Designing a Binder for a Helical Face of Centromere Protein K

Greasy side chains and charged ones share this site, and a binder has to satisfy both. The target is isoform 3 of centromere protein K, from Amniota, a component of the kinetochore machinery at centromeres. Its site is mostly helical: leucine, isoleucine and phenylalanine offer surfaces to bury, while lysines and glutamates between them punish a misplaced charge. A few loop residues line one edge. Every structure and every outcome here is computed, not measured, so each effect on binding is a prediction.

Target sequence: MVLSTIQSKNEKLKEDLEREQQWLDEQQQILDTLNVLNSDVENQVVTLTESRIFNELTTKIRGIKEFKEKLLLTLGAFLDNHFPLPEASTPKKRKNIQDSNAQLITLNEILEMLINRMFDVPHDPYVKIRDSFWPPYIELLLRYGIALRHPEDPSQIRTSCMVGACGDQKSHH

Our binder is a small protein of two helices joined by a loop, and it is heavily acidic. The model finds no dependable placement for it at the outset, so we can't yet say what its residues touch.

Starting design: KDDEDDDDADFDDDENRDEIEDLEEEIEWFEHWTEIIWEIMDMFEESLGPPEREEFWKKIQDLKEEFIEEDRAEDEDEDEDDG

Modelled complex:
């Protein structure tokens, strides 16, 4: 009577213990799954962040390159309109000036050489004046203060704009 | 300009970090390039007459706004810069 009641209660407690143990195992599996998922999410966030930064920088570099090319084309068109090479009296033959090594180069090409030299070799930014440089262009650049002569060798010129301190912070109207 | 220049959370890949730093230096290099071109254009401003000066500066302003607009469109709309 009492013994059979106790045995029935003991068997029920054993079943409850097994059920709780199984529930605990399931919670452990859920926790393990969540830890793995959290680690995967953290790795994905790191990877996406680095890829996004890299893509942003690459896109900015492309935009800056295109902007630079448009600026140079605009400057080149302006300089060609206002300061053409001297052989304009026979315009058809002078279209190939840029192809000739012994021929004169445009003012825009001279400026590009000066600017590139300053970036490539900032501690020695001078370019030797060549036979392809039309002397009136050199005089123009010096008169406007865009170029400076080397203090010891007047056959060398540089851009007046300096690396690292390019342009005043105080803009002049 | 942003004054943030430190990312202290991610240090697991030094090679990726070096590549990002190289790209950032390249951007600074090209930004200096555009500033020098801008100054050269300013030096030639005195050779322009009033109508040509106005047209020249309008063209330059349009290029600047086009550059800013492309940068803004990348930030606002799509994750991909597919035009």
């Amino acid at each position: 009577m009492v013994l059979s009641t106790i045995q029935s209660k003991n068997e029920k407690l054993k079943e409850d213990l097994e059920r709780e143990q199984q529930w605990l195992d399931e919670q452990q599996q859920i926790l393990d799954t969540l830890n793995v998922l959290n680690s995967d999410v953290e790795n994905q966030v790191v990877t996406l962040t680095e890829s996004r930064i890299f893509n942003e920088l690459t896109t900015k570099i492309r935009g800056i390159k295109e902007f630079k090319e448009k600026l140079l084309l605009t400057l080149g068109a302006f300089l060609d309109n206002h300061f053409p090479l001297p052989e304009a009296s026979t315009p058809k033959k002078r279209k190939n000036i840029q192809d000739s090594n012994a021929q004169l180069i445009t003012l825009n090409e001279i400026l590009e050489m000066l600017i590139n030299r300053m970036f490539d070799v900032p501690h020695d930014p001078y370019v030797k004046i060549r036979d392809s440089f039309w002397p009136p262009y050199i005089e123009l650049l010096l008169r406007y203060g865009i170029a400076l002569r080397h203090p010891e060798d007047p056959s060398q010129i540089r851009t007046s704009c300096m690396v690292g301190a390019c342009g005043d912070q105080k803009s002049h109207h | 300009k942003d004054d943030e220049d430190d990312d202290d959370a991610d240090f697991d890949d030094d090679e990726n970090r070096d590549e990002i730093e190289d790209l950032e230096e390249e951007i600074e290099w090209f930004e200096h390039w555009t500033e020098i071109i801008w100054e050269i254009m300013d030096m030639f401003e005195e050779s322009l007459g009033p109508p040509e000066r106005e047209e020249f500066w309008k063209k330059i302003q349009d290029l600047k706004e086009e550059f800013i607009e492309e940068d803004r469109a990348e930030d606002e709309d799509e994750d991909e810069d597919d035009g």

1. The first substitution is phenylalanine 67 to methionine, in the binder's second helix. With no settled placement, the old residue has no contacts we can trust. The prediction puts this design level with the start, so the start remains the best design so far. Methionine 67 has no reliable contacts either, and nothing in the model explains the tie.

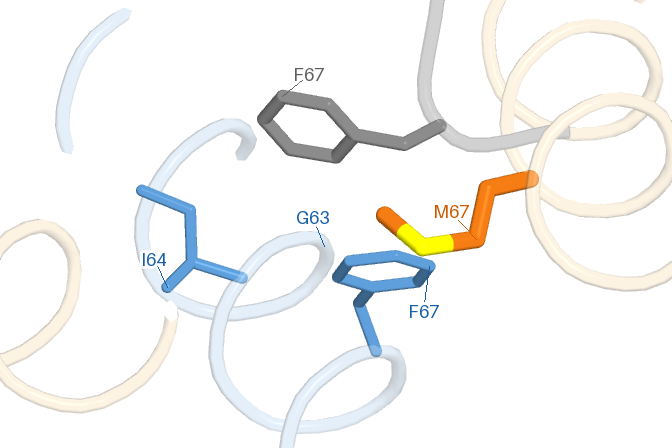
Phenylalanine 67 to methionine on the binder, old side chain gray and new one orange, with target residues Gly63, Ile64 and Phe67 in blue. These views use one predicted model apiece and draw its polar contacts as dashes; the discussion ignores those that don't recur across predictions.

2. Three substitutions arrive together in the first helix: tryptophan 33 to tyrosine, phenylalanine 44 to leucine, and glutamate 46 to phenylalanine. Again, the old contacts are unknown. This design ranks higher than the start and becomes the best design so far. A placement now emerges. Binder Tyr33 lies against target Lys68, Leu72, Ile115 and Phe119 and hydrogen-bonds to target Asn116; Leu44 sits against target Phe78 and Ile146; Phe46 only grazes target Tyr144. Tyrosine can pair greasy contact with a polar one, which probably suits this mixed spot, though the three changes can't be separated.

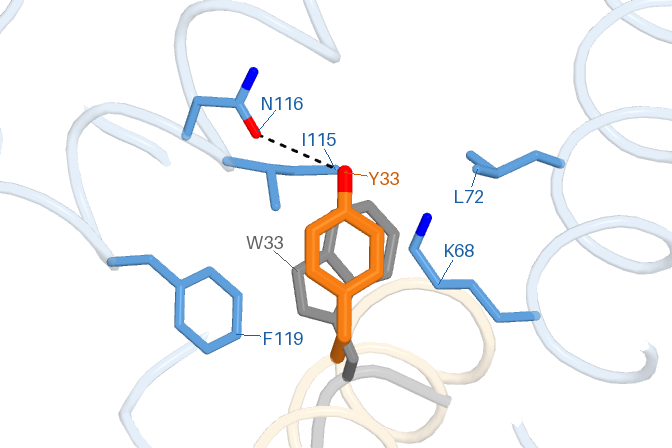
Tryptophan 33 to tyrosine on the binder, with target residues Lys68, Leu72, Ile115, Asn116 and Phe119.

3. Now leucine 44 to tyrosine, leucine 48 to asparagine, and phenylalanine 67 to tyrosine. Leu44 touches target Phe78 and Ile146. Leu48, in the loop, covers target Phe78 and His82, and binder Phe67 rests on target Gly63, Ile64 and Phe67. By the model, this design is less likely to bind, and it is set aside. The placement is no longer dependable, so no new contacts can be read. Polar asparagine may be a poor replacement for leucine beside Phe78, but the blame can't be divided.

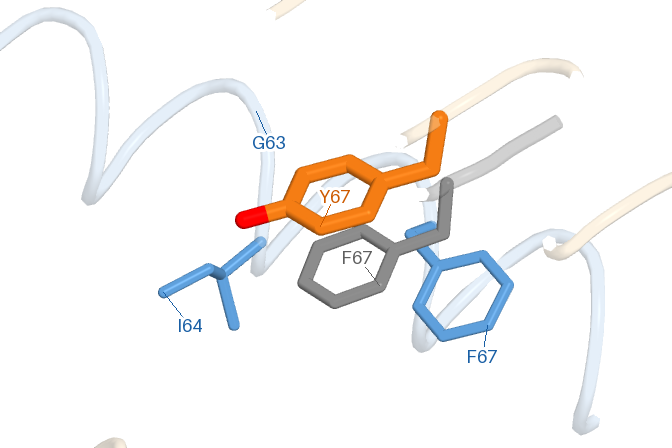
Phenylalanine 67 to tyrosine on the binder, with target residues Gly63, Ile64 and Phe67.

4. Here the substitutions are tyrosine 33 to arginine, isoleucine 40 to leucine, and leucine 48 to phenylalanine. We have met Tyr33 and Leu48 already; Ile40, in the first helix, nestles among target Leu111, Ile115 and Ile146. The design comes out far behind in the prediction, and the best design so far stands. The placement is lost with it. Arginine 33 would bring positive charge towards target Lys68, a likely contributor, though two other changes came along.

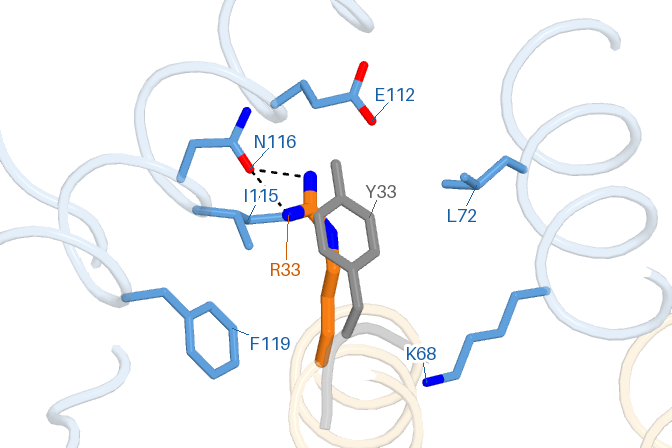
Tyrosine 33 to arginine on the binder, with target residues Lys68, Leu72, Glu112, Ile115, Asn116 and Phe119.

5. Next come leucine 23 to valine and glutamate 26 to aspartate in the first helix, and leucine 63 to phenylalanine in the second. Leu23 covers target Phe54, Leu57 and Ile61; Glu26 lies along Ile61; Leu63 meets target Phe67, Lys70 and Leu71. This one ranks lower than the best design so far and isn't kept. No trustworthy contacts remain to compare. Valine and aspartate are both shorter than what they replace and may fill less of the surface, but that is only an inference from size.

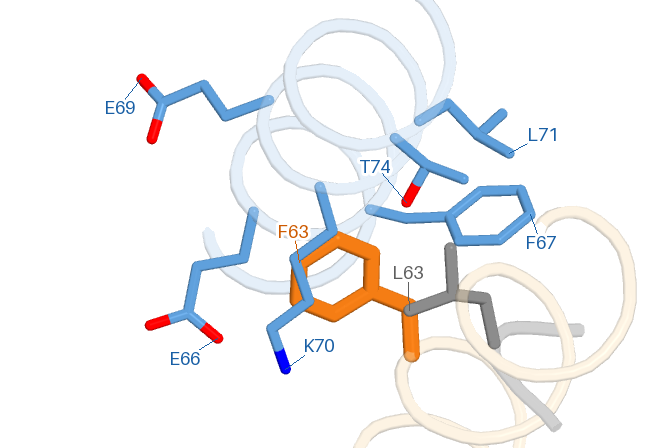
Leucine 63 to phenylalanine on the binder, laid onto the earlier design's pose, with target residues Glu66, Phe67, Glu69, Lys70, Leu71 and Thr74.

6. Asparagine 16 to arginine, glutamate 31 to aspartate, and glutamate 35 to aspartate all fall in the first helix. Asn16 hydrogen-bonds to target Glu50, Glu31 lies against target Ile64, and Glu35 just brushes target Gly164, Ala165 and Cys166. The design comes out behind, and we return to the best design so far. The binder shifts: Arg16 now meets target Phe54 instead of Glu50, Asp31 meets target Leu31, and Asp35 holds nothing steadily. Leu23 gives up Phe54 and Leu57 for Ile64, Ile20 leaves Ile53, and Trp29 picks up Glu112 and Ile115. The lost greasy contacts may matter, but no single substitution can be held responsible.

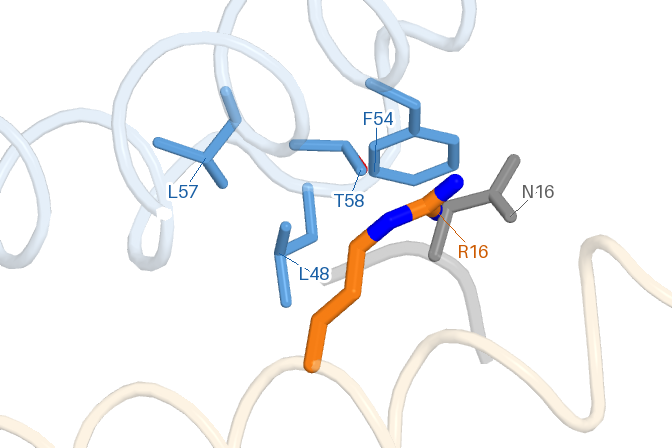
Asparagine 16 to arginine, with the old binder laid onto the new pose, and target residues Leu48, Phe54, Leu57 and Thr58.

7. A single substitution this time: methionine 43 to glutamate, near the end of the first helix, where Met43 touches target Ile146. The prediction calls it even, and the best design so far is unchanged. The binder adopts a different placement, with Glu43 against target Tyr144. One contact has been exchanged for another, and the contacts don't tell us why the balance comes out level.

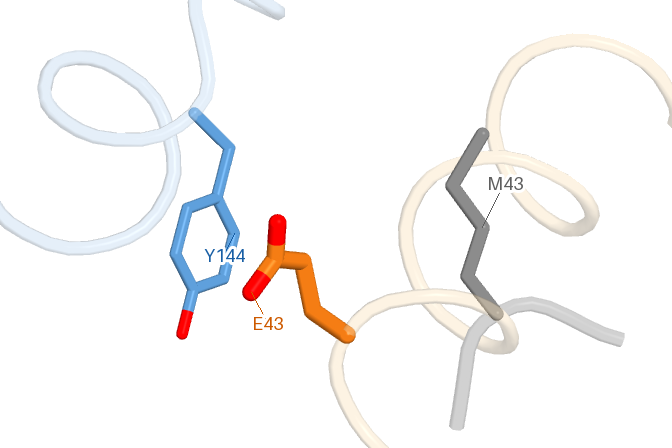
Methionine 43 to glutamate, with the old binder laid onto the new pose, and target residue Tyr144.

8. Back to position 16, alone: asparagine to aspartate. Recall that Asn16 hydrogen-bonds to target Glu50 and lies against it. The model finds this design less likely to bind, so asparagine stays. Aspartate 16 places a negative charge close to the negative Glu50, and repulsion is the probable reason. Since nothing else changed, the effect belongs to this substitution.

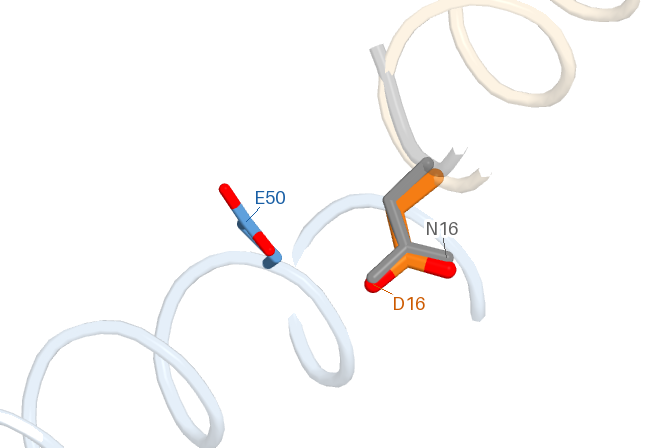
Asparagine 16 to aspartate on the binder, with target residue Glu50.

9. Threonine 34 to isoleucine, also alone, sits mid-way along the first helix. Thr34 rests on target Phe67, Lys68 and Leu71. The design ranks higher and is now the best design so far. Isoleucine 34 touches the same three residues, while Ile20 further up the helix lets go of target Leu57. The likely gain is in character: a larger, fully greasy side chain suits Phe67 and Leu71 better than threonine does.

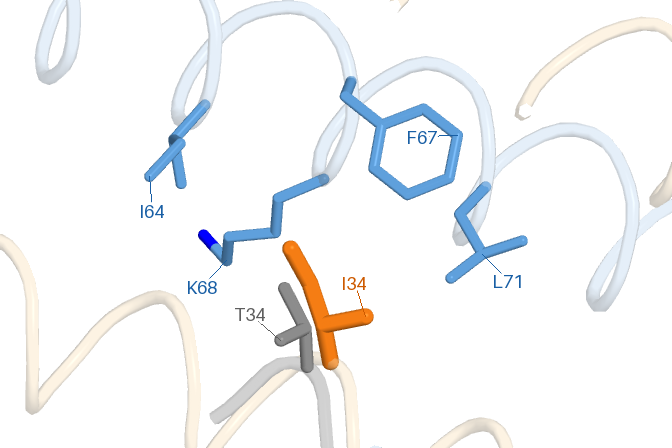
Threonine 34 to isoleucine on the binder, with target residues Ile64, Phe67, Lys68 and Leu71.

10. Glutamate 26 to aspartate returns, joined by isoleucine 37 to threonine and leucine 48 to threonine. Glu26 lies along target Ile61, Ile37 covers target Leu71 and Leu72, and Leu48 covers Phe78 and His82. In the prediction this design falls far behind, and it is dropped. The placement can't be trusted any more. Two greasy residues have become smaller and more polar where the target is greasy, which probably hurts, though the three effects are not separable.

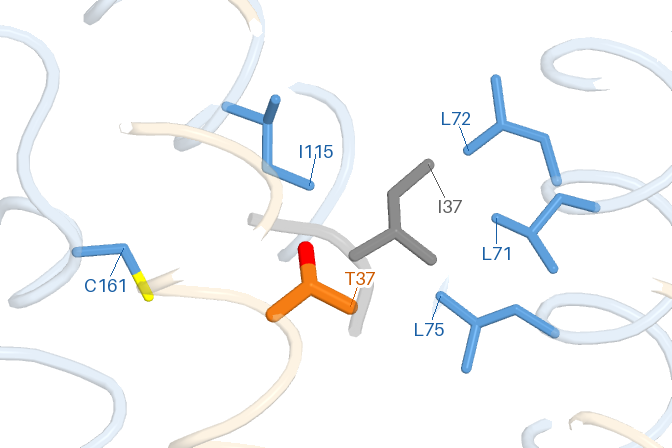
Isoleucine 37 to threonine on the binder, laid onto the earlier design's pose, with target residues Leu71, Leu72, Leu75, Ile115 and Cys161.

11. Three more in the first helix: isoleucine 27 to valine, glutamate 28 to tryptophan, and isoleucine 37 to phenylalanine. Ile27 spans target Leu57, Lys60 and Ile61; Glu28 has no steady partner; Ile37 sits on Leu71 and Leu72. The result ranks lower, and the best design so far holds its place. Val27 now meets only target Ile64, Trp28 finds Val163, and Phe37 moves to Leu75. Glu19 gains Phe54, and Met41 trades Leu71 for Phe78. Valine's smaller size may cost cover at position 27, but the changes are entangled.

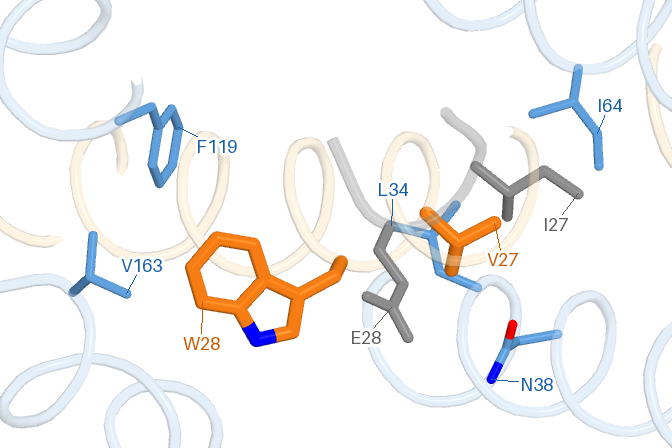
Isoleucine 27 to valine and glutamate 28 to tryptophan, with the old binder laid onto the new pose, and target residues Leu34, Asn38, Ile64, Phe119 and Val163.

12. Methionine 43 to lysine, leucine 48 to isoleucine, and lysine 59 to glutamate touch both helices and the loop. Met43 meets target Ile146, Leu48 meets Phe78 and His82, and Lys59, in the second helix, grazes target Thr74. By the model this design is more likely to bind, and it becomes the best design so far. Lys43 hydrogen-bonds to the backbone of target Gly145 and to Ser160, and still touches Ile146. Ile48 keeps both of Leu48's partners, and Glu59 sits more firmly on Thr74. Elsewhere, Glu31 and Ile34 gain Ile64 and Trp38 gains Leu71, while Met41 loses Leu71 and Leu63 loses Phe67. Lysine's polar contacts plausibly help, but the credit is shared.

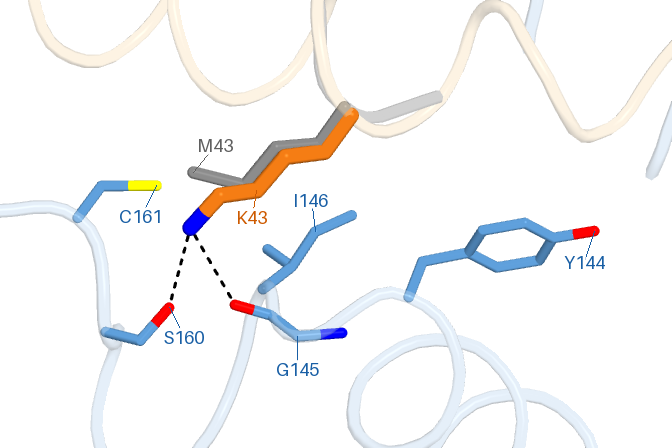
Methionine 43 to lysine on the binder, with target residues Tyr144, Gly145, Ile146, Ser160 and Cys161.

13. Phenylalanine 46 to methionine is tested alone. Phe46, near the end of the first helix, has only a light touch on target Tyr144. The design comes out far behind, so phenylalanine is retained. Methionine 46 makes the same light touch. Ile37 and Met41 both gain target Leu71, and Glu31 loses Ile64. These contacts don't account for so large a drop.

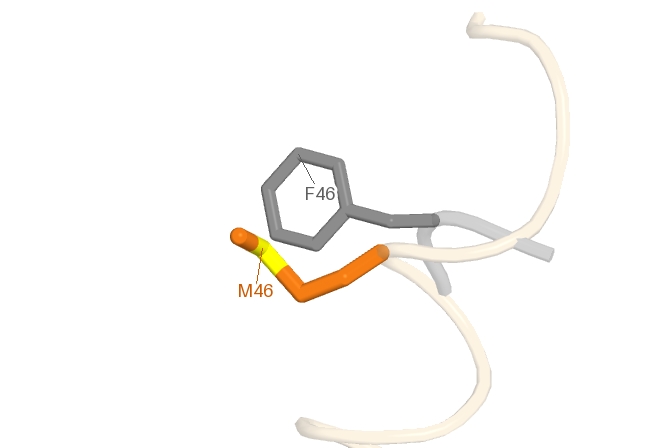
Phenylalanine 46 to methionine on the binder, with no target residue close enough to be drawn.

14. Far along the second helix, glutamate 78 becomes methionine. Glu78 lies at the fringe, grazing target Arg52 and Glu56. The prediction barely distinguishes the two designs, and the best design so far remains. Methionine 78 rests more closely on Glu56 and no longer reaches Arg52. Removing a negative charge near Glu56 might have eased repulsion, yet no clear benefit appears.

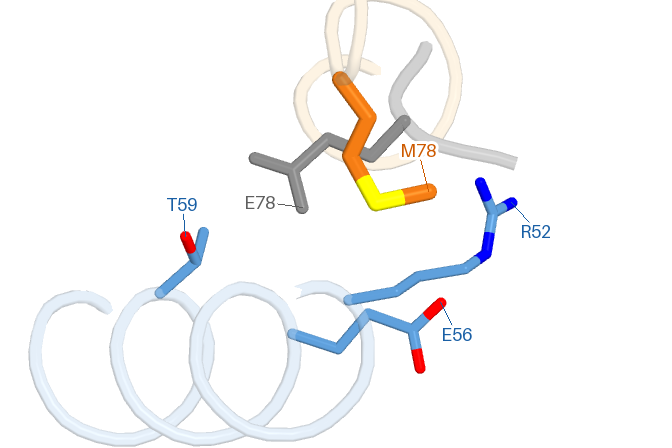
Glutamate 78 to methionine on the binder, with target residues Arg52, Glu56 and Thr59.

15. Isoleucine 20 to proline, isoleucine 27 to arginine, and leucine 63 to alanine come next. Ile20 touches target Ile53 and Leu57, Ile27 spans Leu57, Lys60 and Ile61, and Leu63 covers Lys70 and Leu71. This design ranks far lower and is discarded. No dependable placement survives. Arginine 27 would set a positive charge near target Lys60, among greasy neighbors, and that may be part of the trouble.

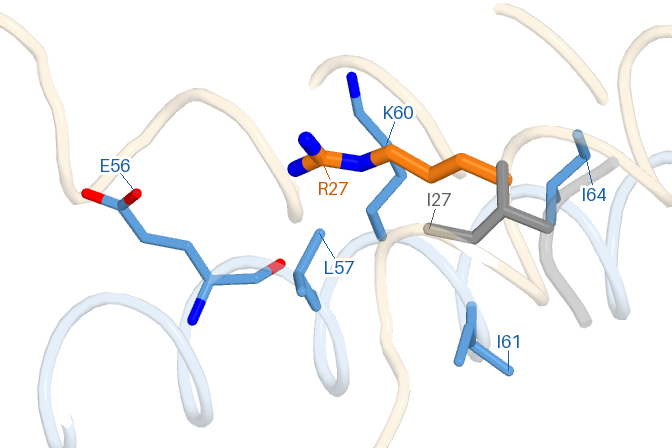
Isoleucine 27 to arginine on the binder, laid onto the earlier design's pose, with target residues Glu56, Leu57, Lys60, Ile61 and Ile64.

16. Aspartate 13 to glutamine, isoleucine 34 to glutamine, and phenylalanine 56 to methionine. Asp13 sits uneasily near target Glu50, negative beside negative. Ile34 covers target Ile64, Phe67, Lys68 and Leu71, and Phe56, in the second helix, covers Phe78. The model makes this design far less likely to bind, and we keep the best design so far. Gln13 lightly touches Val46 and Glu50, Gln34 keeps only a slight hold on Phe67 and Leu71, and Met56 still covers Phe78. Ile27 gains Ile64, Ile40 gains Cys161 and Met41 gains Phe78, while Tyr33 loses its hydrogen bond to Asn116, Glu31 loses Ile64 and Ile37 loses Leu72. Polar glutamine is probably a poor fit at position 34, though it did not change alone.

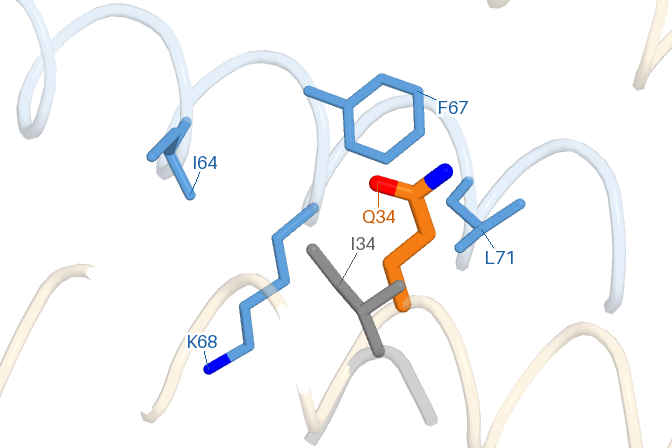
Isoleucine 34 to glutamine on the binder, with target residues Ile64, Phe67, Lys68 and Leu71.

17. Tryptophan 38 to leucine, a lone substitution in the first helix, where Trp38 lies on target Leu71. The design comes out ahead and takes over as the best design so far. Leucine 38 touches Leu71 as well. Around it, Glu26 gains a salt bridge with target Lys65, and Met41 gains Leu71 and Thr74; Tyr33's hydrogen bond to Asn116 goes, and Glu31 and Ile34 both lose Ile64. Perhaps the smaller side chain lets its neighbors settle better, but that remains an inference.

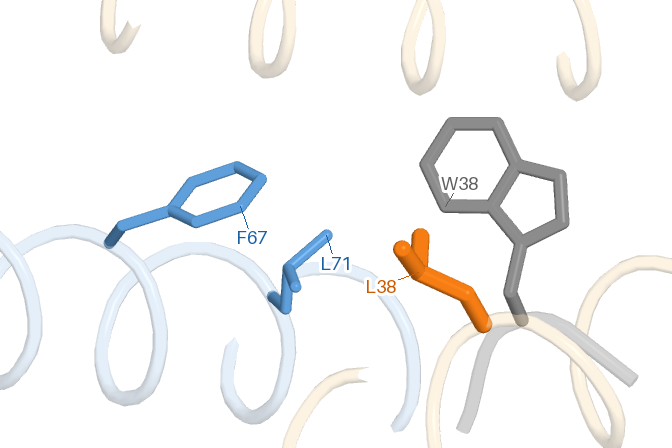
Tryptophan 38 to leucine on the binder, with target residues Phe67 and Leu71.

This last design is the overall best, and the model ranks it far above the start, with a placement it now trusts.

Final design: KDDEDDDDADFDDDENRDEIEDLEEEIEWFEHYIEIILEIMDKLEFSIGPPEREEFWKEIQDLKEEFIEEDRAEDEDEDEDDG

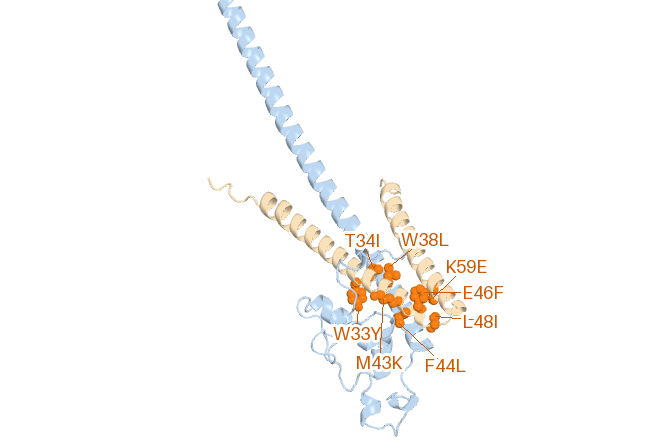
The whole final complex, target pale blue and binder pale orange, with the side chains that differ from the start as orange spheres.

So what does this target want from a binder? The predictions favor a first helix with a continuous greasy face. Leu23 and Ile27 cover target Phe54, Leu57 and Ile61; Ile34, Ile37, Leu38 and Met41 run along Phe67, Leu71 and Leu72; Ile40 and Leu44 reach Ile146. The clearest evidence is at position 34, where isoleucine alone beats threonine, and at 38, where leucine alone beats tryptophan. Polar or charged replacements at 27, 34 and 37 appear only in designs that fall behind, always in company, so the caution there is softer.

Polar side chains earn their place at particular spots. Position 16 favors neutral asparagine beside target Glu50, and aspartate alone is predicted to be worse. Tyrosine suits position 33, and arginine near Lys68 looks unwise. Lysine at 43 can reach Gly145 and Ser160, although its benefit is bundled with other changes. Glu26 can pair with Lys65.

In the loop, position 48 favors leucine or isoleucine over Phe78 and His82; asparagine, threonine and phenylalanine appear there only in losing groups. In the second helix, Leu63 and Phe67 supply further greasy cover, while position 78 seems tolerant. Position 46 favors phenylalanine over methionine strongly, for reasons the contacts don't reveal. Above all, the predictions favor avoiding negative charge beside Glu50, positive charge beside the lysines, and polar side chains where the target is greasy.